Redesigning a minibinder for sigma-70

The target is RNA polymerase subunit sigma-70 from Ignavibacteriota.

Target sequence: MHEKESQVIEFTILFNKYKKRLYNYAVKMIGDKMTADDVVQDVFIKLFQSMNSIHNKQSIQFWLFKTARNEMLAFFRNTKNKKLYSEAVDLDEIEIQAPDLLSEQIENIELSKIIYNELKLMSLEFQEVFVLREYSGLTYKEISSLLDIDEDLVKSRLYKARQKLIGKISKLVE

Starting binder: MISEEEYEEIVEILSRVFDILAEDGDDDEFFSRRDLRFFARIALLQFPESPGNPEEQEAMVDELVDRVERLRRR

Co-folded model of the target and the binder:
């Protein structure tokens, strides 16, 4: 097997494994599909250029999410764009994965839109913990390491974000 | 300039990439021409004779993707 082919194949496997979770993080935080796609591609370009180094240091997952976070933080600082997000985000544009059940799928799309709209009203530190946990599947320990905060603070932020959402959703049902 | 042999090597690599992405895909939007173009650029990074000029590089990327899509059309 050619060394060049083997390197690209390994990279493709990593891309396929992590692209969706990384995209979910980027699109939920940024709110723009094209910008989120660009962030994800930039992160994977950097991964390809650094692959040999990473195998000896930290999990590939941590490296990917840390790199994506750094790019998004630079984006937010340069544009001051929390208020530039659309209030109404098309759930079809954001959703990459769908549940197996059709009726669950329809209910999840509508609920996801409500949750997203309420998330954008919160400060970024609450949004980020919620997105990393609920849309990217990181554990409390992984979020703690990524954000450089205590697990207790991760749990507290997640609890507060969930309580606010539960309160809003409960009123909409009433 | 990329030799004919190097060009066919890139096509073979991209065909393998296409197979991997298509096999693991769960929906219609998991894999796009944009993704193929991205992997073509990645493959070209491994060949020092590849075009450095942006216009020539994008033209070669388009040609490679067109070739792979024709080979995989079934």
């Amino acid at each position: 097997m050619h060394e060049k082919e083997s390197q690209v194949i390994e990279f493709t496997i990593l891309f396929n494994k992590y692209k969706k979770r990384l995209y979910n993080y980027a699109v939920k935080m940024i709110g723009d599909k094209m910008t989120a796609d660009d962030v994800v591609q930039d992160v994977f370009i950097k991964l390809f250029q650094s692959m040999n180094s990473i195998h000896n240091k930290q999990s590939i997952q941590f490296w990917l999410f840390k790199t994506a976070r750094n790019e998004m933080l630079a984006f937010f600082r340069n544009t001051k764009n929390k208020k530039l997000y659309s209030e109404a985000v098309d759930l079809d544009e954001i959703e990459i994965q769908a549940p197996d059940l059709l009726s669950e799928q329809i209910e999840n799309i509508e609920l996801s839109k409500i949750i997203y709209n309420e998330l954008k009203l919160m400060s970024l530190e609450f949004q980020e913990v919620f997105v990393l946990r609920e849309y990217s599947g990181l554990t409390y320990k992984e979020i703690s390491s990524l954000l450089d905060i205590d697990e207790d603070l991760v749990k507290s932020r997640l609890y507060k974000a969930r309580q606010k959402l539960i309160g809003k959703i409960s009123k909409l049902v009433e | 300039m990329i030799s004919e042999e190097e060009y066919e090597e890139i096509v073979e690599i991209l065909s393998r990439v296409f197979d991997i992405l298509a096999e693991d895909g769960d929906d219609d939007e998991f894999f796009s021409r944009r993704d193929l173009r991205f992997f073509a650029r990645i493959a070209l990074l491994q060949f020092p004779e590849s075009p450095g000029n942006p216009e020539e590089q994008e033209a070669m990327v388009d040609e490679l993707v067109d070739r792979v899509e024709r080979l995989r059309r079934r």

Every structure and binding effect here is a computed prediction, not a measurement.

1. Q: The binder's I20, in helix 1, rests against the target's I9 and T12, while S50 and Q57 make no lasting contact. Is I20L/S50A/Q57H predicted to gain or lose affinity? A: It gains predicted affinity and becomes the incumbent. L20 keeps the same partners, and the binder's I13 reaches the target's K4, but R34 loses its salt bridge to the target's D38. These contacts do not clearly explain the gain.

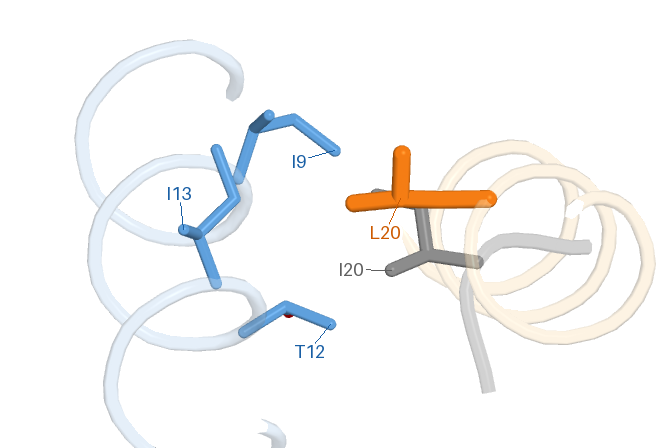
I20L beside the target's I9, T12 and I13, with the old side chain gray, the new one orange and target residues blue. Each close-up shows one of several predicted models, with close polar atoms joined by dashes; some don't hold up in repeat predictions, and the text doesn't count them.

2. Q: R16, in helix 1, forms a salt bridge with the target's E5, and A43, in helix 2, grazes its V8. How would R16L/A43N change the interaction? A: It is predicted to weaken it greatly. L16 meets the target's I9 instead, N43 still grazes V8, and helix 2 loses some packing against the target's I45 and F48. Losing the charge pair is a plausible cause.

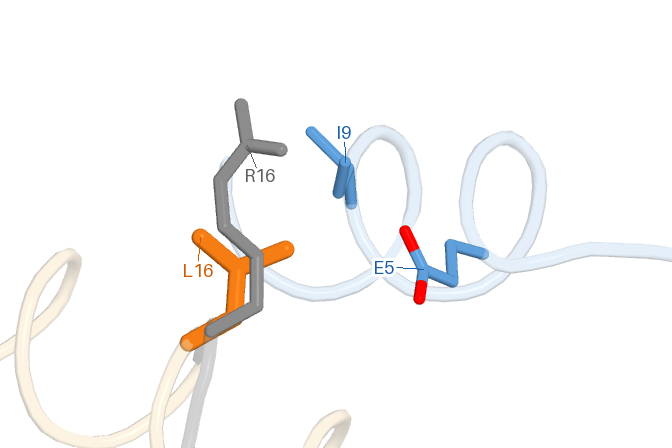
R16L with the target's E5 and I9.

3. Q: D24 hydrogen-bonds to the target's N16, R34 pairs with its D37, and F38, in helix 2, nestles among its F11, F15, Q41, F44 and I45. Does D24E/R34Y/F38Y bind more tightly than the incumbent? A: No, predicted binding is essentially unchanged, and the incumbent stays. E24 touches N16 and Y34 meets F15 while hydrogen-bonding to D37, but Y38 only skims the hydrophobic patch. Gains and losses may cancel.

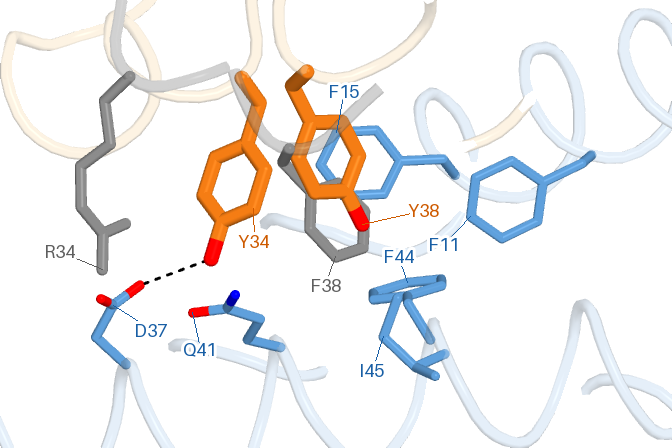
F38Y and R34Y with the target's F11, F15, D37, Q41, F44 and I45.

4. Q: E9 touches the target's M1, D35 pairs with its K19, and F38 occupies the hydrophobic patch. Does E9Q/D35W/F38W give the target a stronger partner? A: No, a far weaker one in the prediction, with no reliable placement on the target. Tryptophan may be too bulky at 38, though the replacements cannot be judged separately.

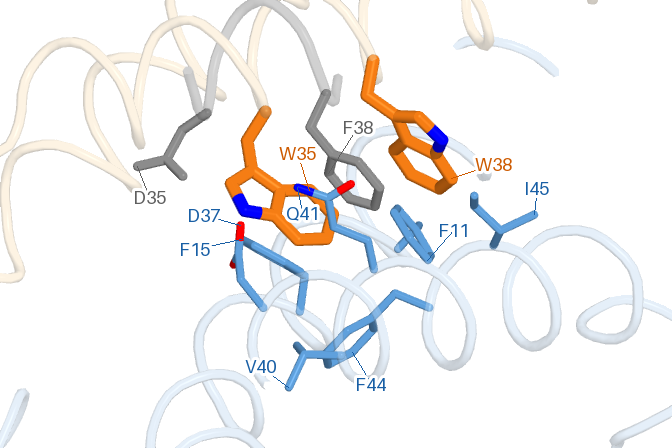
F38W and D35W with the target's F11, F15, D37, Q41, F44 and I45.

5. Q: The binder's I13 lies against the target's K4, E5 and V8, and I42, in helix 2, against its F11, I45 and F48. Where does I13Y/I42M stand relative to the incumbent? A: Far behind in predicted binding, and its docking is uncertain. Either site may need isoleucine's compact, branched shape.

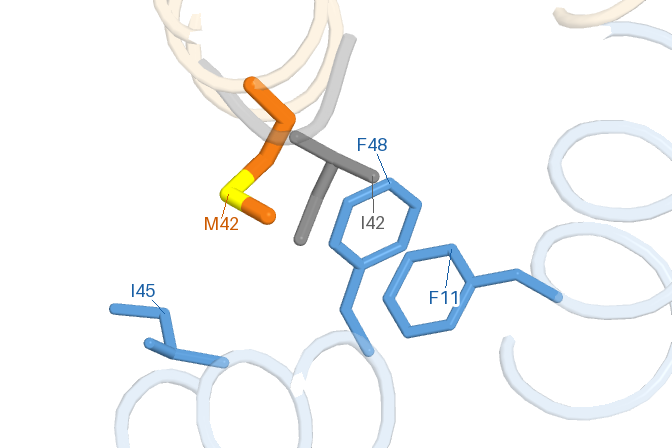
I42M with the target's F11, I45 and F48.

6. Q: I13 meets the target's K4, E5 and V8, A43 brushes V8, and L45 leans on the target's F48. Is I13L/A43R/L45Y predicted to enhance affinity, reduce it or leave it alone? A: It reduces predicted affinity sharply, leaving no trustworthy bound arrangement. The larger arginine and tyrosine could crowd helix 2's contact face, or leucine could fit poorly at 13.

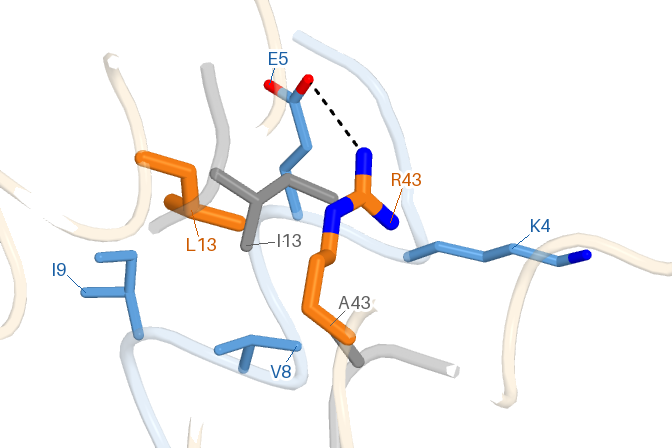
I13L and A43R with the target's K4, E5, V8 and I9.

7. Q: In helix 2, D35 pairs with the target's K19, while Q46 hydrogen-bonds to its Q7 and K4 backbone and touches its F48. Does D35L/Q46L gain or lose affinity? A: It gains predicted affinity and is the new incumbent. L35 meets the target's F15, and L46 sits against K4, Q7 and F48. R34 also recovers the target's D38 and touches its M34. Covering these aromatic rings with leucine probably outweighs the lost polar bonds, though neither replacement is tested alone.

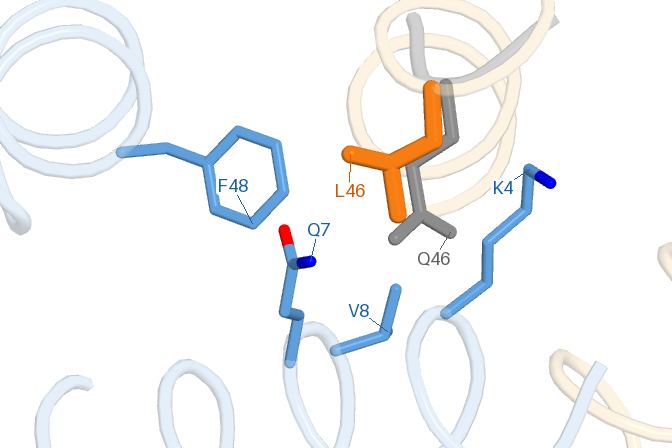
Q46L with the target's K4, Q7, V8 and F48.

8. Q: R16 pairs with the target's E5, R34 with its D37 and D38, and the loop residue F47 touches its K4. What would R16L/R34E/F47Q do to the interaction? A: It is predicted to weaken it severely, and the binder finds no convincing position. Glutamate at 34 would probably repel the aspartates, and R16L also features in the loss at step 2.

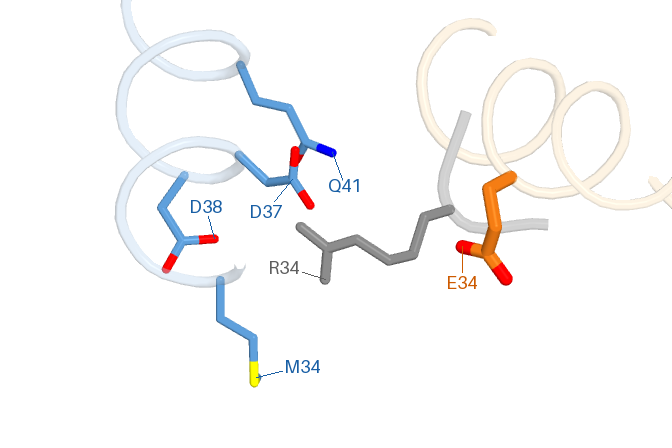
R34E with the target's M34, D37, D38 and Q41.

9. Q: The loop residue D26 has no stable contact, while F38 and I42 cover the target's patch around F11 and I45. Is D26E/F38T/I42Y a tighter binder? A: No, predicted binding is much weaker, with no dependable model of the complex. Threonine may leave a hollow at 38, and tyrosine may overfill 42.

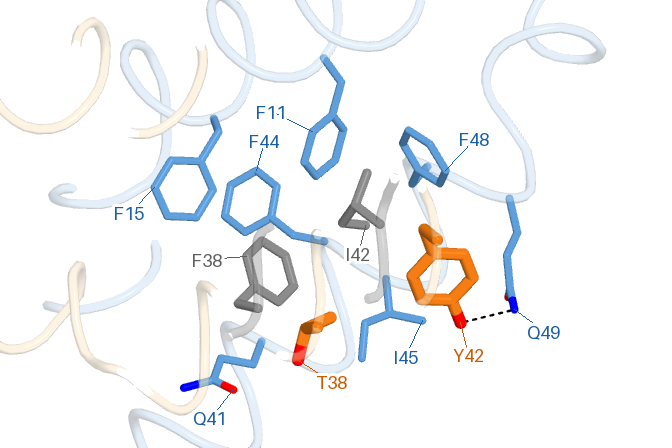
I42Y and F38T with the target's F11, F15, Q41, F44, I45 and F48.

10. Q: V17, in helix 1, skims the target's V8, I9 and T12. In helix 2, F39 lies against its F11, T12 and F15, and L45 against its F48. Would V17I/F39Y/L45A make a stronger partner? A: No, a much weaker one is predicted, and where it sits is unclear. Alanine would cover less of F48, and the other replacements add bulk where room may be scarce.

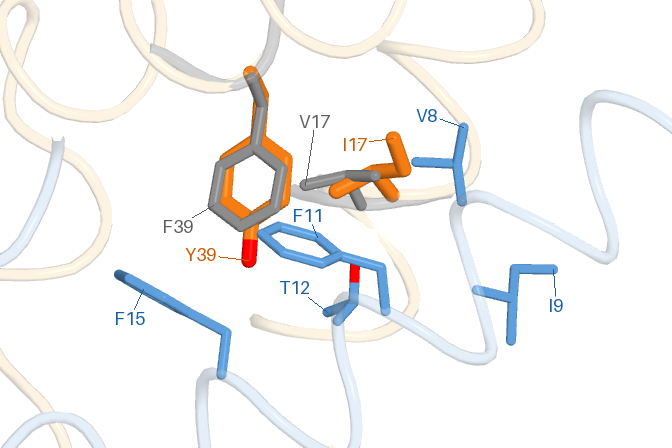
F39Y and V17I with the target's V8, I9, F11, T12 and F15.

11. Q: V17 and L21, in helix 1, lightly touch the target around T12, and I42 contacts its F11, I45 and F48. Where does V17S/L21A/I42P rank? A: Far behind the incumbent in predicted binding, without a credible docked structure. Proline probably disrupts helix 2, while serine and alanine remove hydrophobic surface from helix 1.

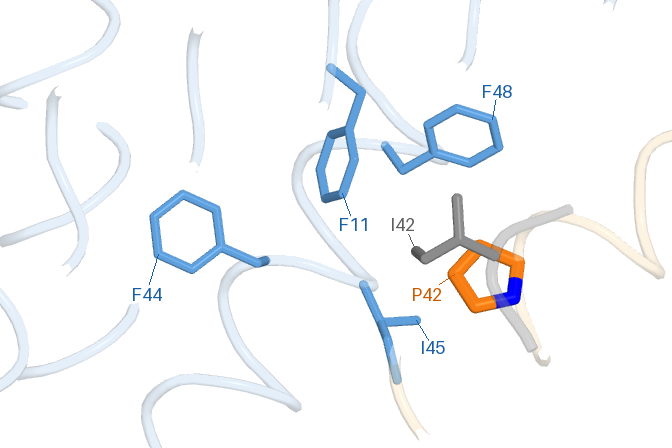
I42P, with the variant overlaid on the earlier design's pose, beside the target's F11, F44, I45 and F48.

12. Q: L20 contacts the target's I9 and T12, D24 now pairs with its K19, and L35 touches its F15. How should L20Q/D24Y/L35W be classed? A: As neutral for predicted affinity, so the incumbent stays. Q20 keeps only T12, Y24 meets the target's N16, and W35 spreads across its F15, D37, V40 and Q41, while F38 loses F15. The broad ring may offset the losses. Its tolerance here points suspicion in step 4 toward F38W or E9Q.

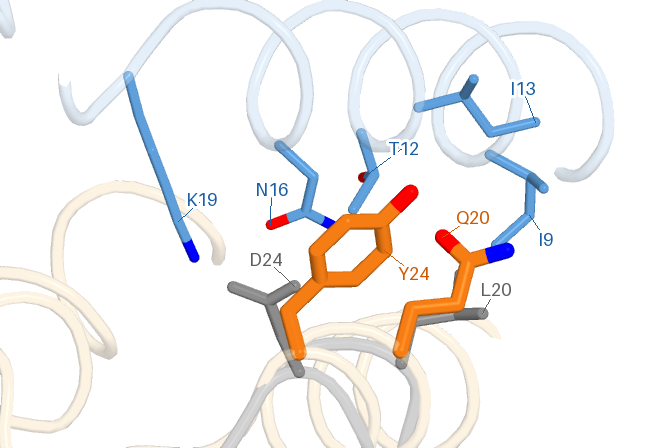
L20Q and D24Y with the target's I9, T12, I13, N16 and K19.

13. Q: I13 rests on the target's K4, E5 and V8, and V17 skims its V8, I9 and T12. Does I13F/V17I raise or lower affinity? A: It lowers predicted affinity greatly. F13 touches the target's M1 and E5, I17 just reaches V8, L20 loses I9 and T12, and F39 loses T12. The added bulk seems to push helix 1 off its seat.

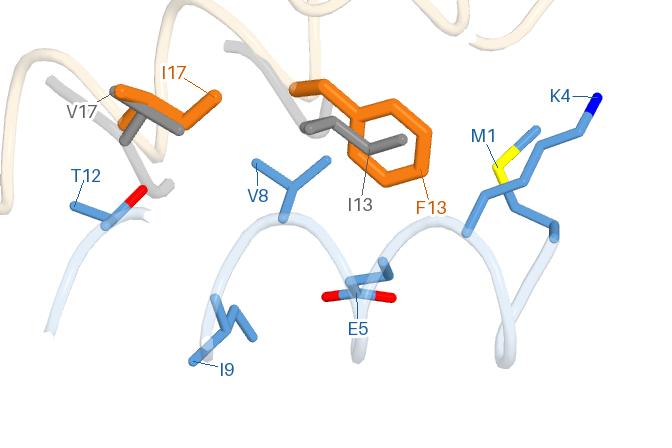
I13F and V17I with the target's M1, K4, E5, V8, I9 and T12.

14. Q: D26 has no lasting contact, F39 meets the target's F11, T12 and F15, and R41, in helix 2, grazes its Q41. How would D26Q/F39Y/R41Q affect binding? A: It is predicted to weaken it greatly. Y39 keeps those partners, adds the target's V8 and hydrogen-bonds to T12, and the new glutamine at 41 brushes the target's I45. However, L20 loses the target's I9 and L46 its Q7. The hydroxyl may shift the fit, though the contacts hardly explain so large a drop.

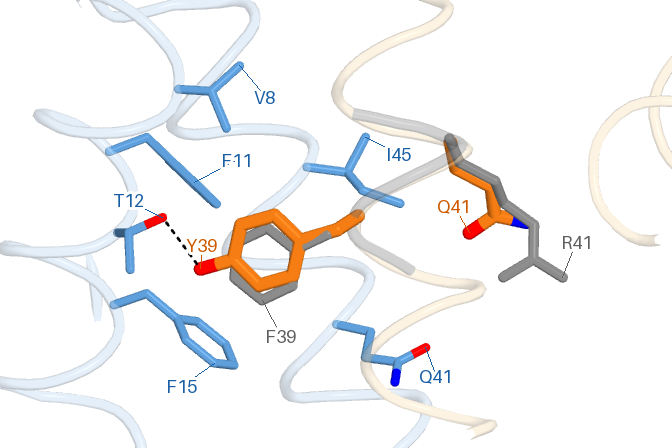
F39Y and R41Q with the target's V8, F11, T12, F15, Q41 and I45.

15. Q: The loop residue F31 touches the target's K33 and D37, while G25, also in a loop, and R67, in helix 3, make no persistent contact. Does G25S/F31P/R67E bind more tightly? A: Yes, it is predicted to bind more tightly and becomes the incumbent. None of the new residues holds a steady target contact, so contacts do not explain the gain. Serine and proline might stiffen the loop.

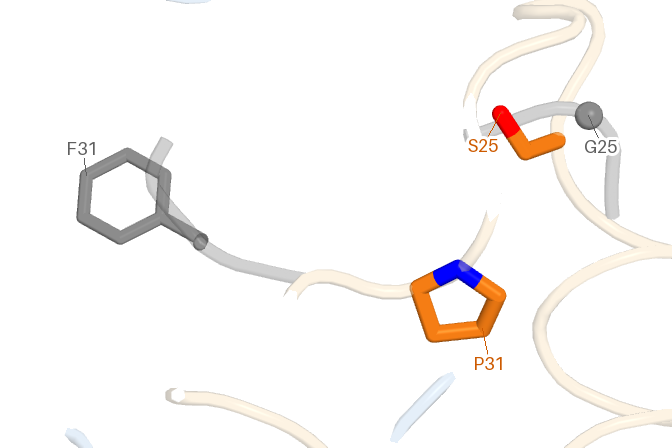
F31P and G25S, with the old binder overlaid on the new pose and no target residue close enough to draw.

The best design carries I20L/G25S/F31P/D35L/Q46L/S50A/Q57H/R67E, from steps 1, 7 and 15. Its interface is confidently modelled, and its predicted binding is far better than the starting binder's.

Final binder: MISEEEYEEIVEILSRVFDLLAEDSDDDEFPSRRLLRFFARIALLLFPEAPGNPEEHEAMVDELVDEVERLRRR

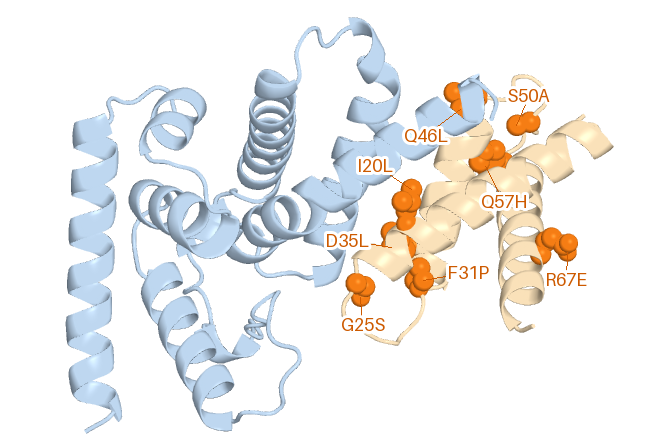
The final complex, with the target pale blue, the binder pale orange and side chains that differ from the start as orange spheres.

What does this target want? The predictions favor a hydrophobic face on helix 2, with F38, F39, I42 and leucines at 35, 45 and 46 covering the target's F11, F15, I45 and F48. On helix 1, they favor aliphatic residues at 13, 17, 20 and 21, along the target's stretch from K4 to F15. Complementary charges border this core: the binder's R16, D24 and R34 face the target's E5, K19 and D37/D38, respectively.

Positions 20, 24, 34 and 35 tolerate some variety, as does tyrosine at 38. The predictions argue against replacing I13 or I42, enlarging V17, adding a hydroxyl to F39, greatly resizing F38, removing R16's charge or reversing R34's. Each warning comes from combined replacements, so none is established alone.